Side-chain replacements in a nanobody against a Klebsiella/Raoultella immunity protein

The target is an immunity protein from the Klebsiella/Raoultella group: MSDIELERFKTMLREESIDDLLTALAYKMPLHRLDPLIIRGRTEHITNSELIESFDRLYKAGILMTGENGQVVKGPKWVEPEFVKTEKYFPHPR

The starting nanobody, numbered sequentially along its chain, is: DVQLQASGGGSVQAGGSLRLSCVASQNLEFMFSVGWYRQVPGSQRERVALIDNDNPSYAGSVEGRFTISRDNAKNSIYLQMNNLKPEDSAVYYCRAEGFNTYWGQGTQVTVSS

This is the structural model for those sequences.
């Protein structure tokens, strides 16, 4: 990730809701790497319980689920967050 | 931009081993997927090994012989290749995918009988 991309990523981690961040990232990056990034990226102090509660909401809603290898995958009700759809921080992949 | 530089290729006798390295210029820890692909002239580039969301997987032809690993602190991706066969001869390319996709320039592996 370039320095410019990294600054956009930090802005995204700071400004988007925890639910939307997990929806966009948790199936792409394991939680043990993603949790520290979210916690360090926020200006307010957030607790591990806030992350766990967000994860629980997304699982109960069918947005995320556990795959065959125990990894997080997209659930049957997964919907792309608005900041991804609008390419707010990053261009759509080609 | 992120640059990927692959190295560690060379010539080896069948049954030998090689270790490929791929160094990212920055920020490997933010990549969602890293891997190795290979290509022989006249063929399409094929997947050899991938770490996707920390889950490694391999092409069937190399499973049990090759091991992919990643070291984010060193911005490096590795491919340990054991029990090499002539059919493993190819140019090997590393790949990293985050919000963008990056490819290395390749390193030649030649396995002789």
């Amino acid at each position: 990730m370039s320095d410019i991309e990294l600054e956009r990523f930090k802005t995204m981690l700071r400004e988007e809701s925890i639910d939307d961040l997990l929806t966009a990232l948790a199936y792409k990056m394991p939680l043990h790497r993603l949790d520290p990034l979210i916690i360090r990226g926020r200006t307010e102090h957030i607790t591990n319980s806030e992350l766990i509660e967000s994860f629980d909401r997304l699982y109960k809603a069918g947005i995320l689920m556990t795959g065959e290898n125990g990894q997080v995958v997209k659930g049957p009700k997964w919907v792309e967050p608005e900041f991804v759809k609008t390419e707010k921080y990053f261009p759509h992949p080609r | 931009d992120v640059q990927l530089q692959a190295s560690g290729g060379g010539s080896v006798q069948a049954g030998g081993s090689l270790r490929l390295s791929c160094v990212a210029s920055q920020n490997l820890e933010f990549m969602f997927s890293v891997g190795w692909y290979r290509q022989v002239p006249g063929s399409q580039r094929e997947r050899v090994a991938l770490i996707d969301n920390d889950n490694p997987s391999y092409a069937g032809s190399v499973e049990g012989r090759f091991t992919i690993s990643r070291d984010n602190a060193k911005n490096s991706i590795y491919l340990q290749m054991n029990n090499l066969k002539p059919e493993d001869s190819a140019v090997y390319y590393c790949r990293a995918e985050g919000f963008n996709t990056y490819w290395g320039q390749g390193t030649q592996v030649t396995v002789s009988s």

Every structure and binding outcome here comes from computation, not experiment.

Round one makes D54W in the binder's CDR2, and we'd expect weaker binding than the starting design's. D54 rests against target P30 and forms a salt bridge with R33. The variant has no reliable pose, but tryptophan cannot supply that negative charge, a plausible reason for the loss. The starting sequence remains the working design.

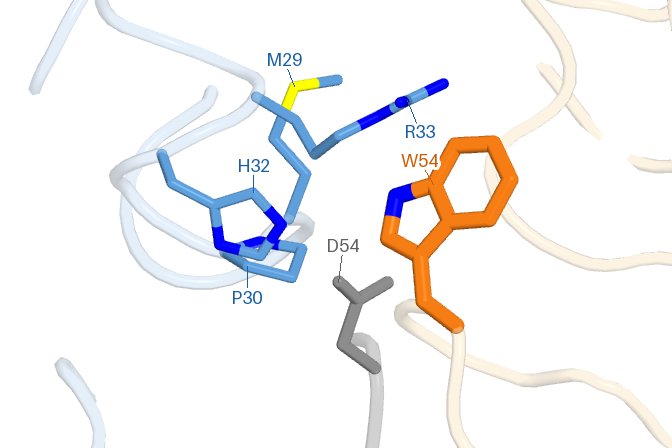
D54W near target P30, H32 and R33, with the old side chain gray, the new one orange and target residues blue. Here and below, any dashes link polar atoms that lie close in one sampled model; the text follows the consensus of the predictions, so the two can differ.

Round two combines N55S in CDR2 with F99H in CDR3, a pair predicted to reduce affinity sharply. Binder N55 only grazes target N69, whereas F99 packs against M1, F9 and F90. The variant cannot be placed confidently. Polar histidine may suit that greasy patch poorly, though the replacements are not tested separately.

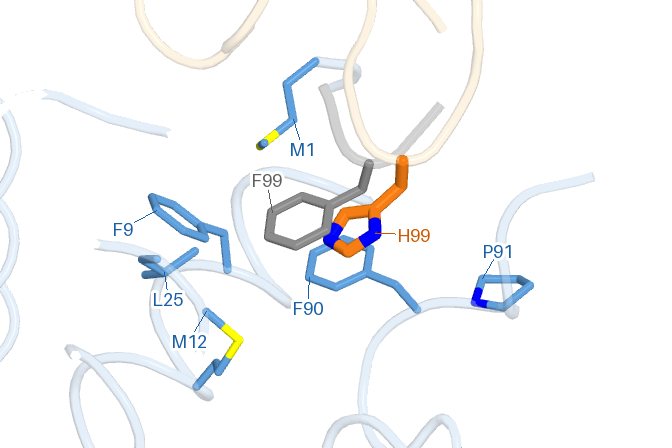
F99H overlaid on the earlier pose, near target M1, F9 and F90.

Round three makes F30Y and M31F in CDR1, after which the binder is predicted to bind more loosely. Binder F30 lies against target M1, L6, F9 and L37, while M31 hardly reaches M1 and R33. With no dependable pose, we can only suspect an ill-placed hydroxyl or added bulk. Neither replacement is kept.

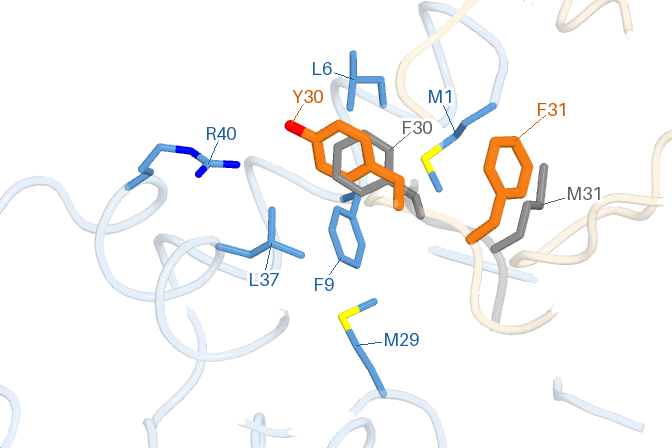
F30Y and M31F near target M1, L6, F9 and L37.

If you make F30I alone, as in round four, predicted binding goes up. Isoleucine keeps target L6 and F9, gives up M1 and L37, and adds E5. The pose shifts: binder V2 and N27 leave target M1, N27 meets L6, E29 forms a salt bridge with R40, and F99 reaches M12. The smaller, branched side chain perhaps lets the binder settle better against this helix. F30I enters the working design.

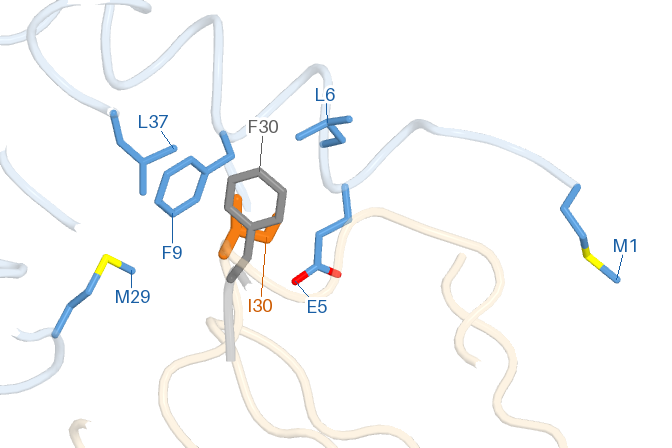
F30I near target E5, L6, F9 and L37.

Round five tries N53R in CDR2, and we'd expect binding on par with the working design's. Asparagine hydrogen-bonds to the backbone of target Y27 and M29 and packs against K28 and M29. Arginine bonds to the backbone of Y27 and V72 and lies along Y27, K28 and Q71. One set of contacts apparently substitutes for the other, and N53 stays.

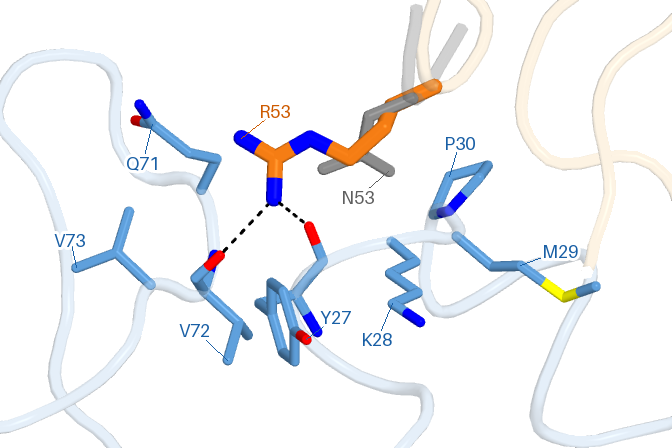
N53R near target Y27, K28, M29, Q71 and V72.

Round six pairs N53A with D54N, which is modelled as an affinity-reducing change. Alanine still touches target K28 but loses both backbone hydrogen bonds. Binder N54 keeps target P30 but loses the R33 salt bridge and a hydrogen bond to H32. Either polar loss could explain the result, and both replacements are dropped.

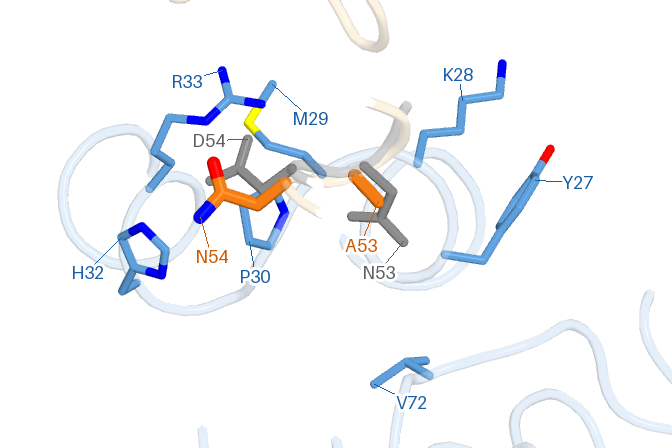
N53A and D54N near target Y27, M29, H32 and R33.

After D54G and N100L in round seven, the binder is expected to bind far more loosely. Glycine removes the side chain that engages target P30, H32 and R33, while binder N100 in CDR3 only brushes E5, F90 and H92. No trustworthy pose emerges. Losing D54 again is the natural suspect, although leucine is not cleared.

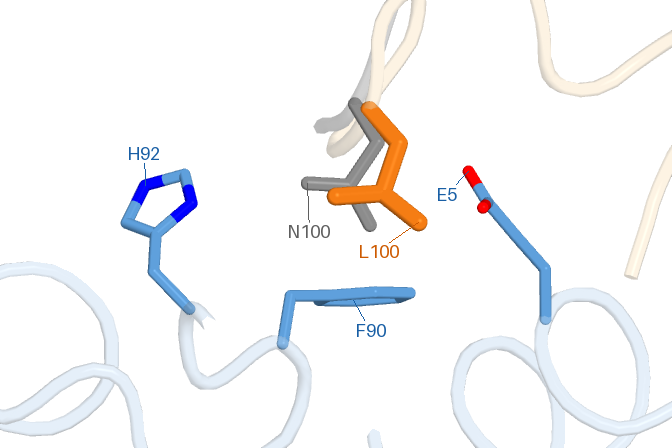
N100L overlaid on the earlier pose, near target E5, F90 and H92.

If you make F32I and Y102W, as in round eight, predicted binding falls steeply. Binder F32 in CDR1 covers target L25, K28 and M29, and Y102 in CDR3 packs against E5 and hydrogen-bonds to it. The new arrangement is uncertain, but isoleucine offers less surface and tryptophan lacks the hydroxyl, so either might disturb the fit.

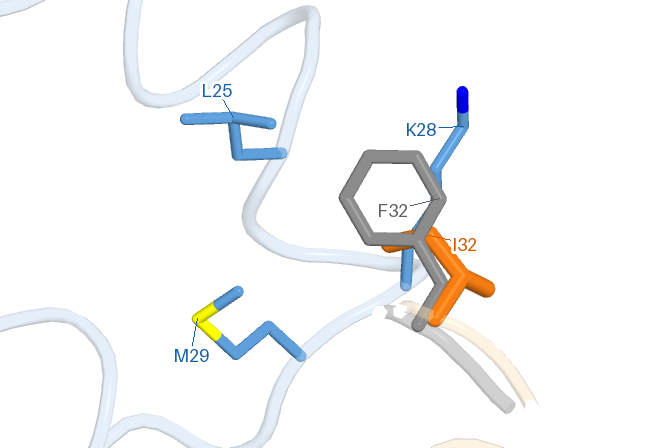
F32I overlaid on the earlier pose, near target L25, K28 and M29.

For round nine's N53Y, we'd expect much weaker binding than the working design's. The modelling finds no convincing pose to replace the one in which N53 bonds to the backbone of target Y27 and M29. Since arginine is tolerated, size alone is an unlikely cause. A rigid ring may be unable to aim a hydrogen bond at that backbone.

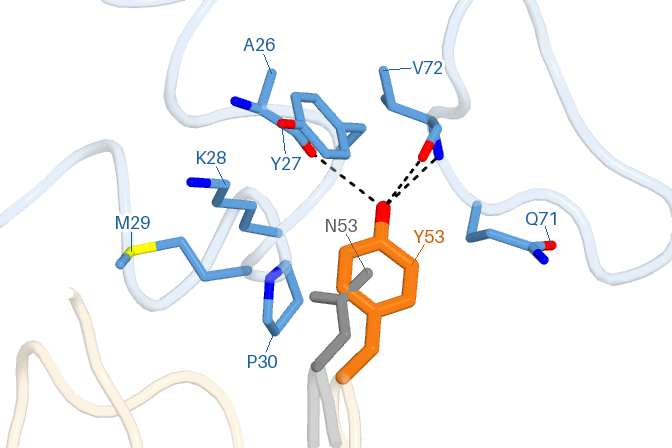
N53Y near target Y27, K28 and M29.

Round ten combines I30T and N100K, a change predicted to cut affinity severely. Threonine keeps isoleucine's branching but brings a hydroxyl to target L6 and F9. Lysine adds charge where binder N100 scarcely meets E5, F90 and H92. The pose is unresolved, and either replacement could be responsible, so the working design still carries only F30I.

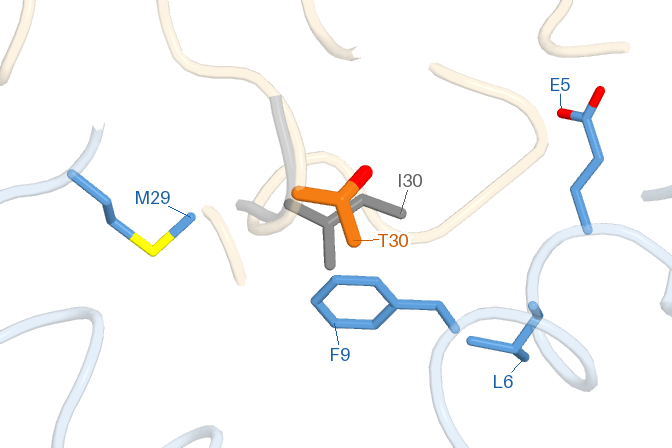
I30T near target E5, L6 and F9.

After E29D and I30M in round eleven, modelled binding is much looser. Binder E29 touches target L37, pairs with R40 and hydrogen-bonds through its backbone to R33. Aspartate keeps the charge with less reach, while methionine puts a flexible chain where I30 meets L6 and F9. Without a credible pose, these remain candidate explanations, and the pair is discarded.

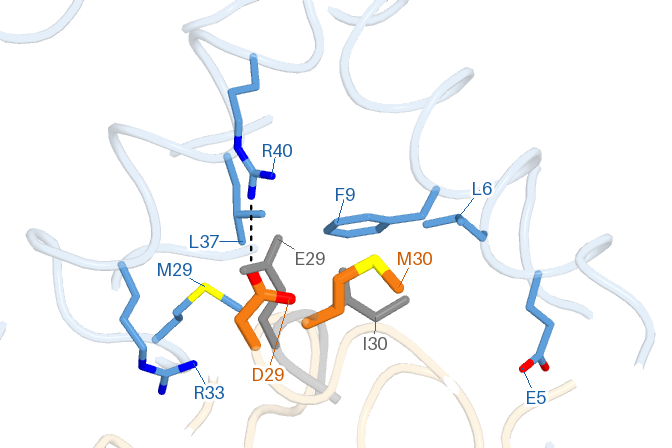
E29D and I30M near target L6, F9, R33, L37 and R40.

If you make Q26T and N100M, as in round twelve, predicted binding rises. In CDR1, Q26 bonds to the backbone of target S2 and L6 and touches D3, whereas T26 hydrogen-bonds to D3. Methionine turns marginal contacts into packing against target E5, F90, P91 and H92, and binder F99 gains a backbone hydrogen bond to H92. Filling that space plausibly helps, but the credit belongs to the pair, and both join the working design.

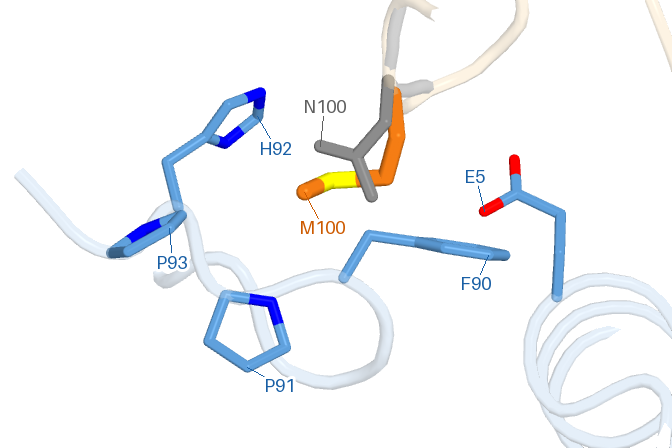
N100M near target E5, F90, P91 and H92.

Round thirteen makes I30F and F32L, and we'd expect far weaker binding. This undoes the favorable isoleucine beside target L6 and F9 and removes the ring over L25, K28 and M29. The variant has no reliable placement. Both residues stay hydrophobic, which suggests that shape matters as well.

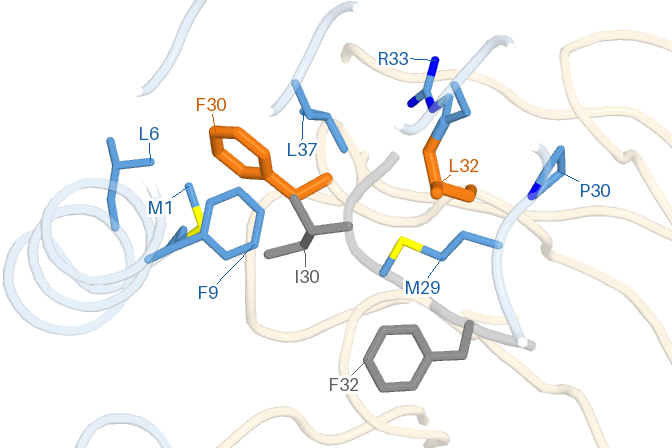
I30F and F32L near target L6, F9 and M29.

Round fourteen pairs N27V with Y102H, a change computed to enhance affinity. Binder N27 in CDR1 now only skims target D3, whereas valine packs against L6. Histidine keeps the hydrogen bond to E5, though not tyrosine's packing. Binder M100 also loses target P91 and H92, and F99 loses its bond to H92. The new hydrophobic contact may outweigh these losses, but neither replacement is isolated. Both are carried forward.

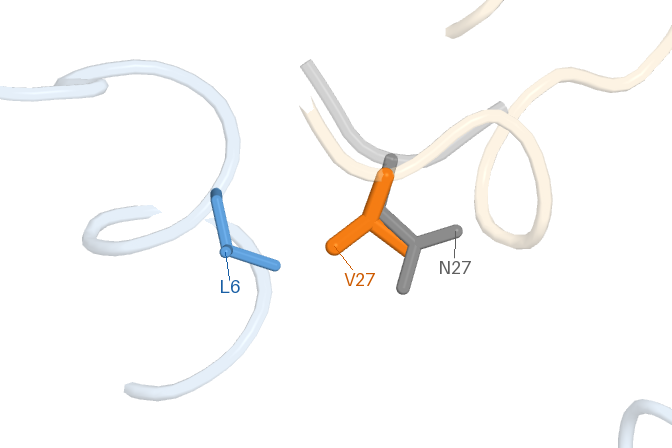
N27V beside target L6.

After F99Y in round fifteen, the binder is predicted to bind about as before. Both rings pack against target F9, M12, L25 and F90, and Y99 adds a backbone hydrogen bond to E5 without evident benefit. Preserving the six-membered ring seems sufficient, and the working design retains F99.

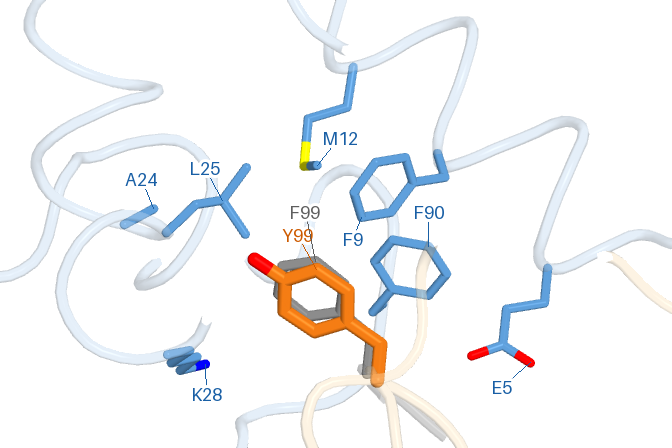
F99Y near target E5, F9, M12, L25 and F90.

If you make I30D and N53M, as in round sixteen, predicted binding drops a long way. Aspartate brings a negative charge to hydrophobic target L6 and F9 and acidic E5. Methionine cannot donate asparagine's hydrogen bonds to the Y27 and M29 backbone. Either could be costly, and no firm pose helps us decide.

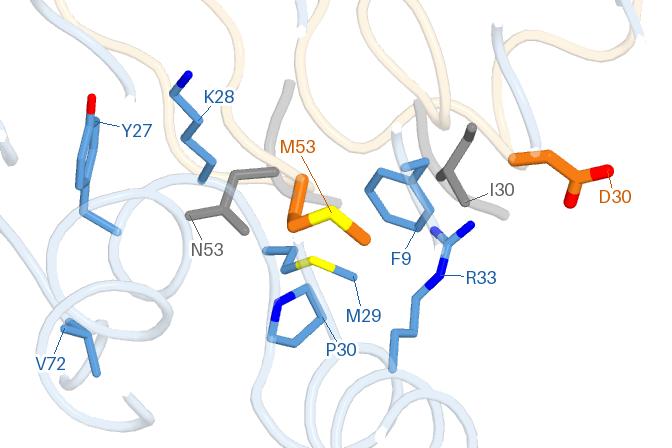
I30D and N53M near target F9, Y27, K28 and M29.

For round seventeen's F32I with G98N, we'd expect binding far below the working design's. The ring again leaves target L25, K28 and M29, and CDR3 gains a side chain where glycine lies just within reach of E5. The pose is undetermined. Every variant lacking F32 fares badly, which suggests that it matters, although each carries another replacement.

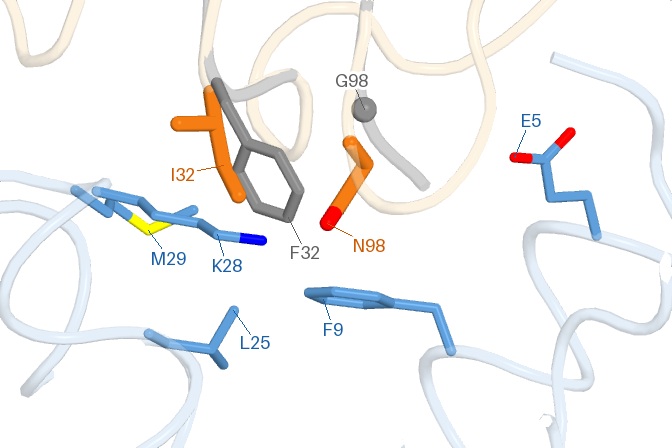
F32I and G98N overlaid near target E5, L25, K28 and M29.

The best design overall comes from round fourteen and carries Q26T, N27V, F30I, N100M and Y102H. Its predicted binding is far stronger than the starting design's, with moderate confidence in the interface.

Its sequence is: DVQLQASGGGSVQAGGSLRLSCVASTVLEIMFSVGWYRQVPGSQRERVALIDNDNPSYAGSVEGRFTISRDNAKNSIYLQMNNLKPEDSAVYYCRAEGFMTHWGQGTQVTVSS

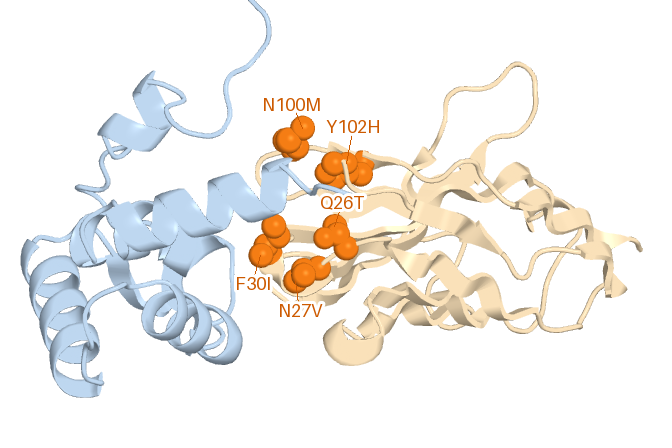
The final complex, with the target pale blue, the binder pale orange and side chains that differ from the start as orange spheres.

For this target, the predictions favor a well-shaped hydrophobic core: binder isoleucine at 30 against target L6 and F9, phenylalanine at 32 over L25, K28 and M29, and phenylalanine or tyrosine at 99 against F9, M12, L25 and F90. Binder V27 and M100 extend that packing, though each is supported only as half of a pair.

Around the core, the predictions favor asparagine or arginine at binder position 53 to bond with the target backbone, aspartate at 54 facing target R33, and hydrogen-bonding side chains at 26 and 102 for target D3 and E5. They argue against tyrosine at 53 and tryptophan at 54. Less certainly, because the evidence comes from paired replacements, they discourage polar residues at 30, histidine at 99, and losing either the ring at 32 or the charge at 54.